Side-chain replacements in a minibinder against a bacterial ester cyclase

Target ester cyclase: MTTQDQRKQRLVAFIRQIWDEGEVDAADGYIAETYTIHHDPGDPWEGKSLDRAGFRERVRTSRAAFPDQRFDIQALFADGDAVVMTWLWNGTHWGDLPGFPATGRAIHMSGATVYMFDSAERLTGHWQVTDRLGVFQQLQRNR

Starting binder: GKREKVIQILKDLQQEIDDTKELLKVDDSPETKEKLEQVTDLRNFVKGKFDKGKYDDVLFIMQIL

Predicted complex (target, then binder):
Amino acid sequence: MTTQDQRKQRLVAFIRQIWDEGEVDAADGYIAETYTIHHDPGDPWEGKSLDRAGFRERVRTSRAAFPDQRFDIQALFADGDAVVMTWLWNGTHWGDLPGFPATGRAIHMSGATVYMFDSAERLTGHWQVTDRLGVFQQLQRNR
Amino acid sequence: GKREKVIQILKDLQQEIDDTKELLKVDDSPETKEKLEQVTDLRNFVKGKFDKGKYDDVLFIMQIL
Repeated sequence: MTTQDQRKQRLVAFIRQIWDEGEVDAADGYIAETYTIHHDPGDPWEGKSLDRAGFRERVRTSRAAFPDQRFDIQALFADGDAVVMTWLWNGTHWGDLPGFPATGRAIHMSGATVYMFDSAERLTGHWQVTDRLGVFQQLQRNR
Repeated sequence: GKREKVIQILKDLQQEIDDTKELLKVDDSPETKEKLEQVTDLRNFVKGKFDKGKYDDVLFIMQIL
């Protein structure tokens, strides 16, 4: 099995265990000590780095309103130190957000993320685009 | 600081509004009209929070979106 295949498998495991299942404390086994958000337009952390505690808090915060969230991985492409993941995402709006009390309605999102790996096969950061306006409009329509 | 981050978000949203208005001049499609409405609504939401000094609310929701 190639290094690229191992990175794909590790990324899938990370998405399932950390993001889908919310086993946030296990994140330290997947990420480097510093995790950089290289590109993520609109994200307040864009261009900045998180330590492991900060990364765990990011996952916890992102999942809070959507505890049943699930990624549906569409494609994985590996080249060099990177794996590109295209994805669909689904969740139920169970938690309150500022200006958007929980509605119990489904929310859908899509995106593409480039995850970078170091030589110890830890994730060092990402480059991401997501459907932010679409999610905002769903939140508004569901009010 | 947090206030400056929200100001930058507002500038970026205004730029996207302006760009979409220019596109609408040559692409009068339902998709372009919907994008203009969506980005304008988001900018107004952020502006409303900014005017009330609720910078943390903006940063939290923008991290989620």

The 65-residue binder meets the target mainly through its second and third helices. Helix 2 lies along the target helix bearing L133, F136 and Q137. Helix 3 reaches the target loops containing P44 and W45 and the nonpolar L97, P98 and F100, while the binder's last residue rests by target R132. All structures here are computed, and every stated effect on binding comes from calculation rather than experiment. Each design is compared with the baseline, the best sequence up to that point.

1. What does I61→L do in binder helix 3? Predicted binding is about the same, so I61 stays. Isoleucine touches target L97 and F100, whereas leucine keeps only F100, suggesting that this position's contact with L97 is dispensable.

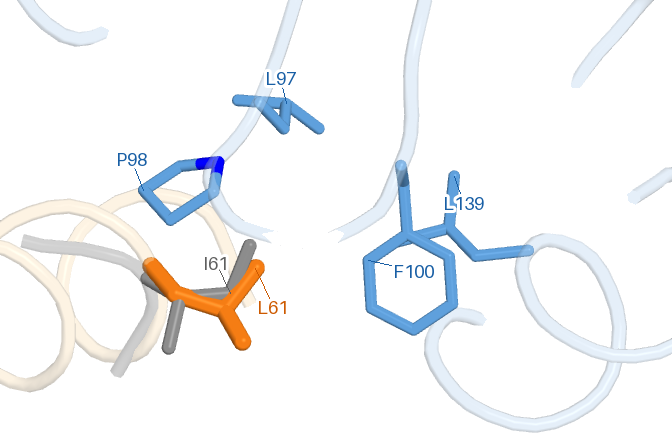
I61→L, with the old side chain gray, the new one orange, and target L97, P98, F100 and L139 blue. The close-ups each come from a single predicted structure, whose polar contacts are dashed; the text goes by what most predictions agree on, which may be fewer bonds.

2. How does Q38→S, in helix 2, compare? The calculation has no real preference, and Q38 remains. Glutamine rests against target Q137. Serine also hydrogen-bonds to it and touches target L133, yet these added contacts bring no evident benefit.

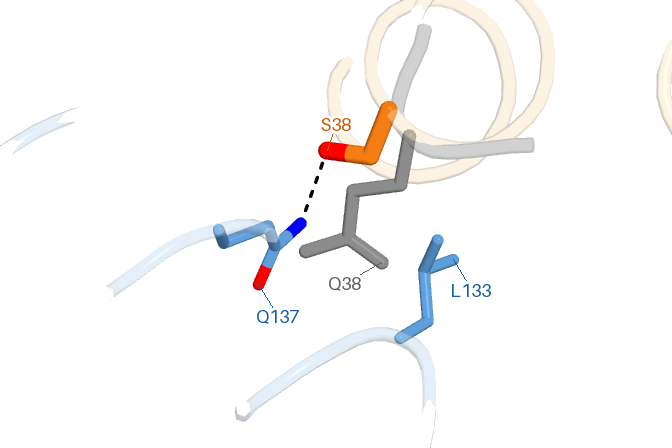
Q38→S beside target L133 and Q137.

3. What about Q38→W at the same position? This design is predicted to bind worse and is dropped. It cannot be placed reliably on the target, so its contacts are unknown. The bulky indole may not fit where glutamine meets target Q137.

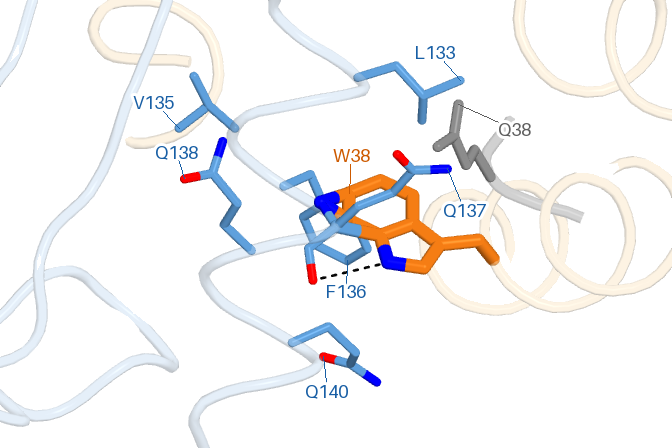
Q38→W near target L133, F136, Q137 and Q140.

4. What follows from pairing E16→K in helix 1 with D41→R in helix 2? The calculation disfavors the pair, and the baseline stands. Binder E16 only grazes target L133, as binder D41 does target F136 and Q140. Both replacements reverse a charge, but the resulting pose is uncertain and neither can be blamed individually.

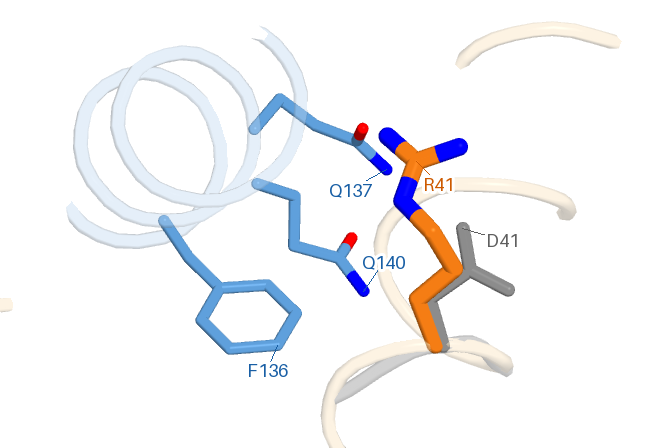
D41→R, superimposed on the baseline's pose, with target F136, Q137 and Q140.

5. Does L65→I, at the binder's C-terminus, matter? The modelled interface is essentially unchanged, and L65 stays. Both isomers nestle against target R132, V135 and F136, and both make a backbone hydrogen bond to R132.

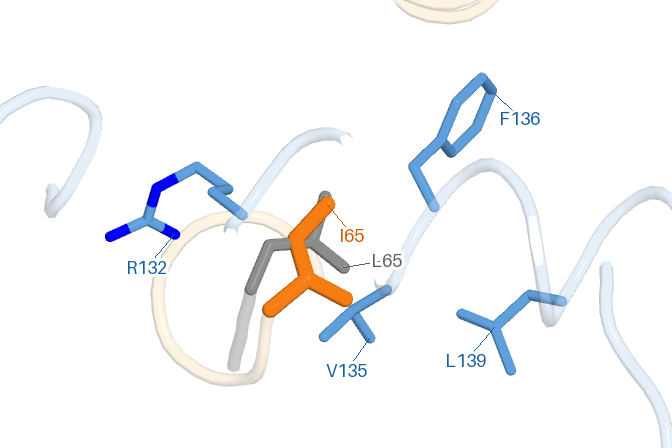
L65→I among target R132, V135, F136 and L139.

6. How does K5→M, in helix 1, fare? It brings a large predicted gain and becomes the baseline. Lysine hardly reaches target P44 and K48, while methionine settles against both. A flexible, uncharged side chain plausibly suits the proline ring and avoids repelling the target lysine. Binder M62 also gains contact with target P44 as binder Q63 loses it.

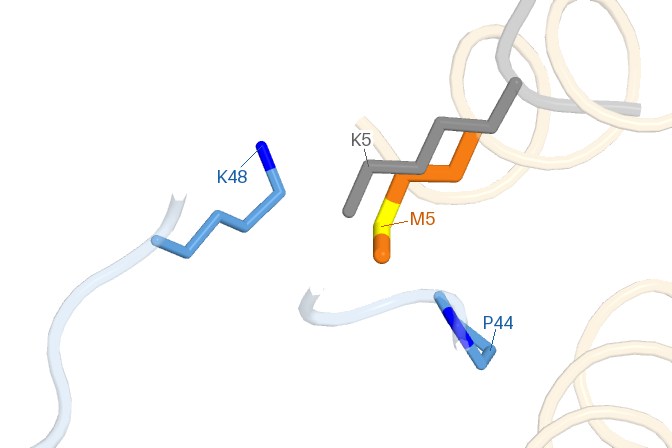
K5→M beside target P44 and K48.

7. What happens with M5→Y in helix 1 and F45→M in helix 2 together? The design is predicted to bind far more weakly and is set aside. In the baseline, M5 meets target P44 and K48, and F45 meets the target's aromatic F100 and F136. The variant has no dependable pose, so disruption at either site, or both, could be responsible.

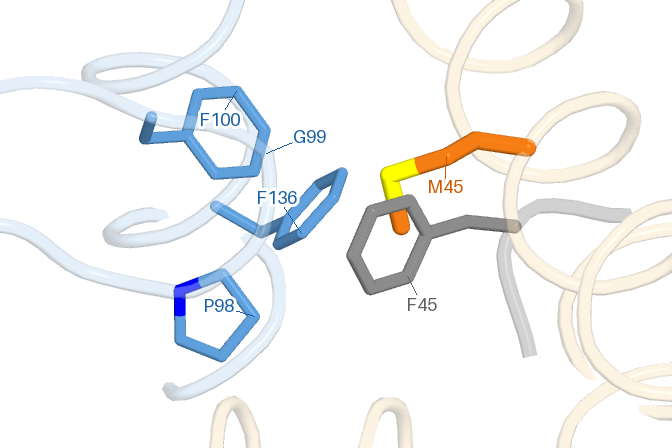
F45→M near target P98, G99, F100 and F136.

8. How does helix 3 respond to I61→L with Q63→E? The modelled interface deteriorates sharply, and neither is kept. L61 retains target L97 and F100. Binder Q63 hydrogen-bonds to target W45, S62 and the backbone of R58, and touches target T61. Glutamate trades these for a salt bridge to R58 and contact with target P44, while binder L65's backbone bond moves from target T130 to R132. Since I61→L alone makes little difference in design 1, glutamate is the likelier cause, perhaps because it cannot donate hydrogen bonds as an amide does.

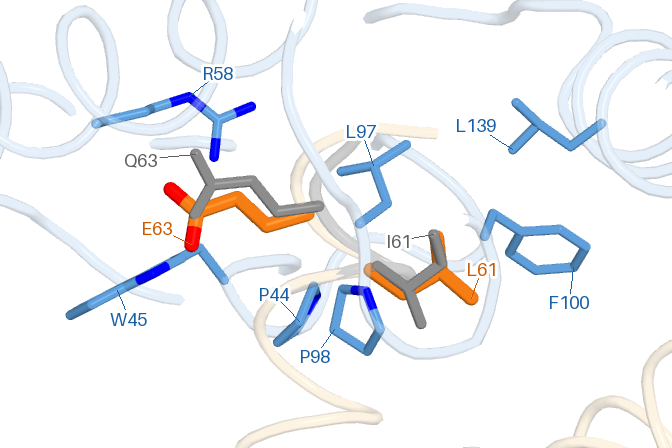
Q63→E and I61→L with target P44, W45, R58, L97 and F100.

9. What is the effect of Q38→T in helix 2? The design is predicted to bind better and is the new baseline. Threonine keeps the contact with target Q137, adds a hydrogen bond to it and touches target L133. Binder K35 now meets L133 too, and binder D41 hydrogen-bonds to target Q140, although binder F45 loses target F136 and L65 loses its bond to target T130. Serine makes the same direct contacts without a gain, so threonine's extra methyl group may provide a snugger fit.

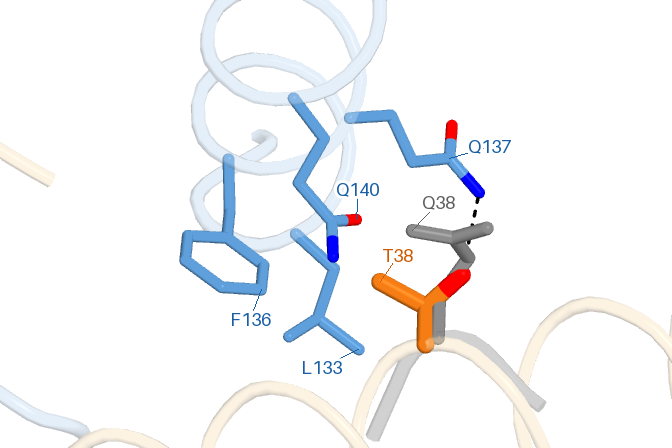
Q38→T beside target L133, F136, Q137 and Q140.

10. Where does F60→I, in helix 3, leave the design? Predicted binding holds about level, and F60 stays. Phenylalanine spans target T61, A64, L97 and P98, while isoleucine reaches only P98. The contacts do not explain why this costs so little.

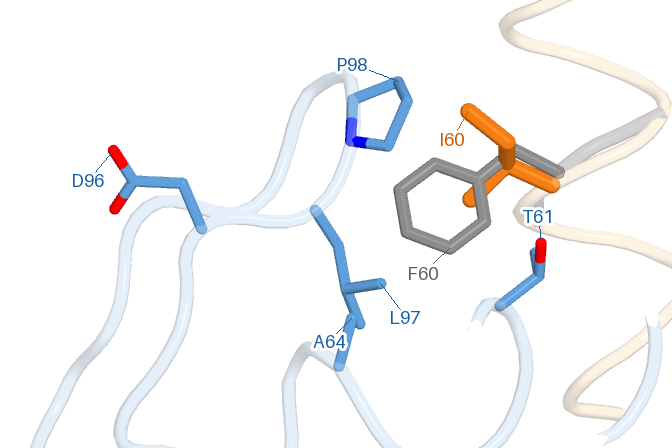
F60→I with target T61, A64, L97 and P98.

11. What does T38→N do in helix 2? The result is a large predicted loss, so T38 is retained. Asparagine still touches target Q137 but lacks the hydrogen bond to it and the contact with target L133. Binder D41 also loses its bond to target Q140, though binder L42 gains L133 and F45 regains target F136. Polarity alone seems insufficient here, and shape probably matters too.

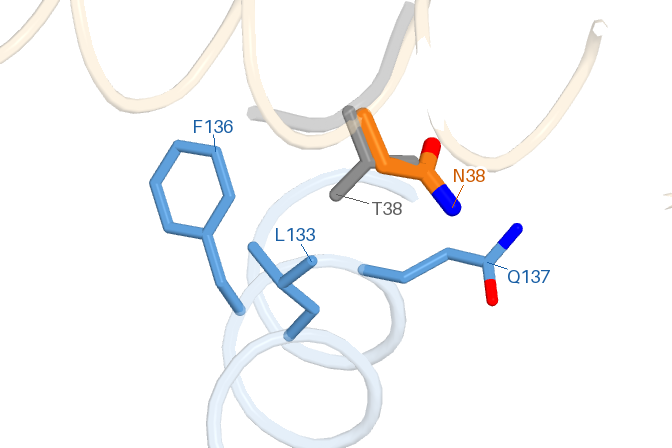
T38→N near target L133, F136 and Q137.

12. How does E16→I, in helix 1, compare? It is predicted to bind worse, and E16 remains. Glutamate only brushes target L133 and isoleucine makes no consistent target contact, so direct contacts offer little explanation.

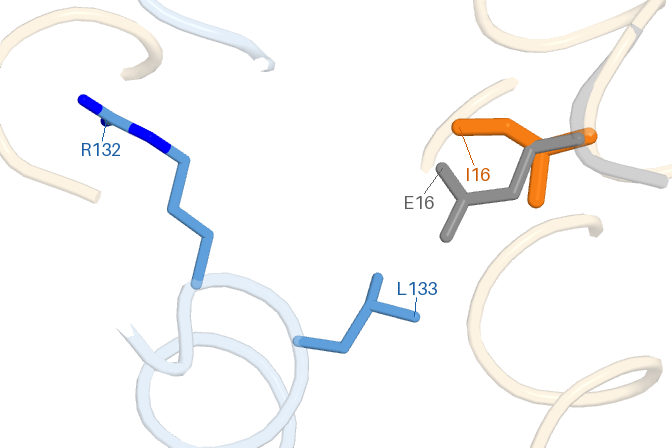
E16→I with target R132 and L133.

13. Does E34→L, in helix 2, change anything? The calculation rates it about even with the baseline, which keeps E34. Glutamate hydrogen-bonds to target Q137, which leucine scarcely reaches. That bond apparently contributes little on balance.

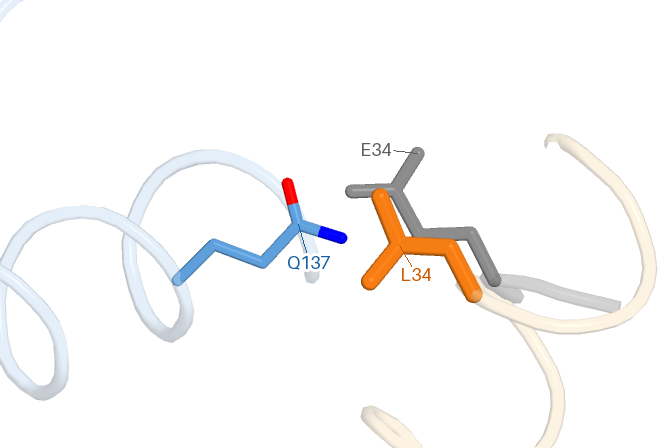
E34→L beside target Q137.

14. What comes of I61→V in helix 3? Predicted binding hardly moves, and I61 stays. The shorter valine touches target P98 in place of L97 and F100, suggesting that this nonpolar loop accepts more than one arrangement.

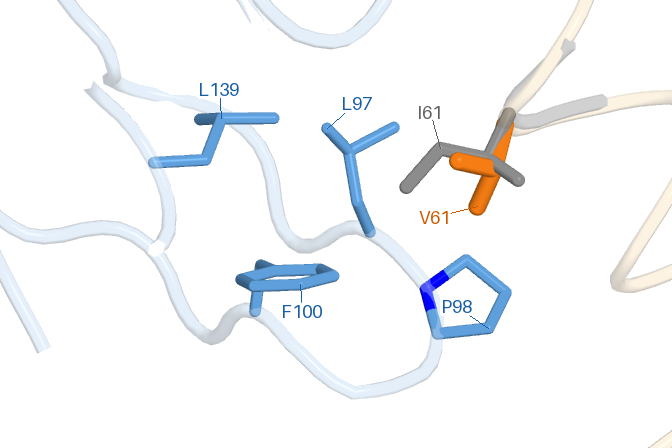
I61→V near target L97, P98, F100 and L139.

15. How do K49→F in helix 2 and I64→V in helix 3 fare together? The modelled interface improves, and both enter the baseline. Lysine skims target P98 and G99, whereas phenylalanine lies against P98, a common pairing of aromatic ring and proline. Valine keeps isoleucine's contacts with target F66 and L97 but loses target S62. Binder F45 regains target F136, and binder I61 gains P98. Neither replacement is tested alone, so the credit belongs to the pair.

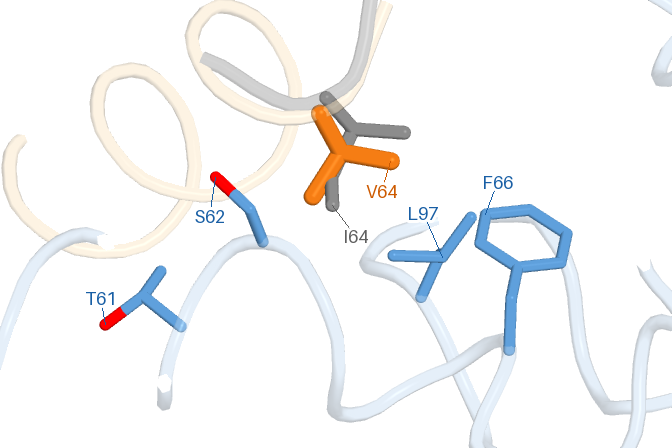
I64→V among target T61, S62, F66 and L97.

16. What about Q63→F with V64→L, both in helix 3? The pair is predicted to bind more weakly and is not carried forward. Phenylalanine touches target R58, T61 and S62 and makes a backbone bond to target R132, but gives up glutamine's hydrogen bonds and its contacts with target P44 and W45. Leucine keeps target L97 and exchanges target F66 for S62. Binder M5, F60 and I61 lose target K48, A64 and P98, respectively. Losing the amide may matter, as in design 8, but the two effects cannot be separated.

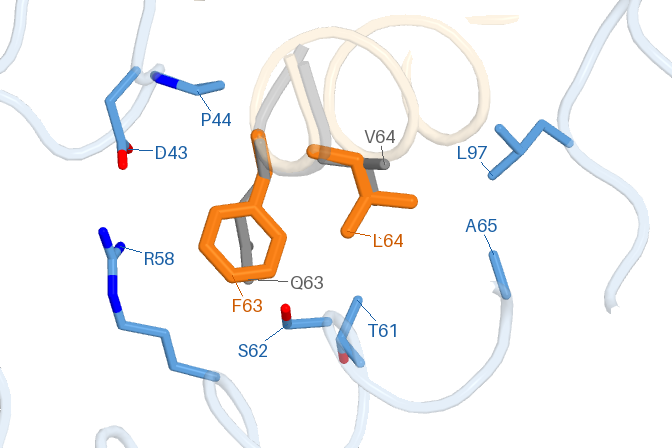
Q63→F and V64→L with target P44, R58, T61, S62 and L97.

17. How does I61→V behave with F49 and V64 now in the binder? The modelled interface is again about as good as the baseline's, so I61 remains. Isoleucine here touches target L97 and P98, and valine keeps P98, which appears to be enough.

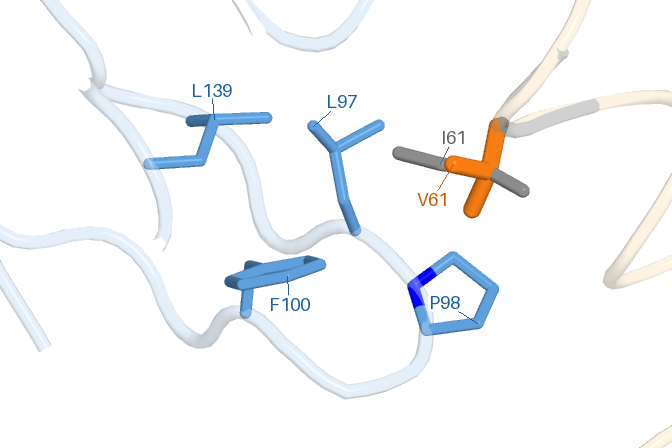
I61→V beside target L97, P98, F100 and L139.

The best design overall carries K5→M, Q38→T, K49→F and I64→V. It is predicted to bind far more tightly than the start, and its interface is modelled with confidence.

Final binder: GKREMVIQILKDLQQEIDDTKELLKVDDSPETKEKLETVTDLRNFVKGFFDKGKYDDVLFIMQVL

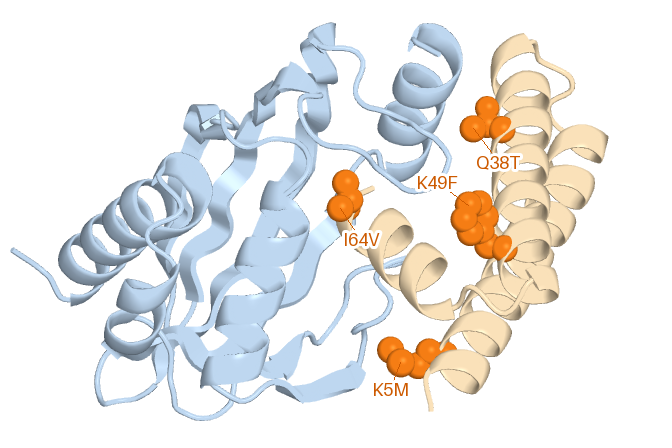
The final complex, with the target pale blue, the binder pale orange and side chains that differ from the start as orange spheres.

The predictions favor a largely nonpolar binder face with a few well-placed polar groups. At binder position 5, they prefer methionine to lysine against target P44 and K48. At 38, they prefer threonine, small and branched, touching target L133 and hydrogen-bonding to target Q137. At 63, they appear to prefer glutamine, whose amide can bond to target W45, S62 and the R58 backbone. Binder F49 and V64 are favored as a pair, the first against target P98 and the second against target F66 and L97. Binder L42, F45 and L65 cover target F136, and positions 60, 61 and 65 tolerate the nonpolar alternatives tried.

The calculations disfavor tryptophan or asparagine at binder position 38, isoleucine at 16 and probably glutamate at 63. They also argue against E16→K with D41→R, M5→Y with F45→M, and Q63→F with V64→L, each judged only as a combination.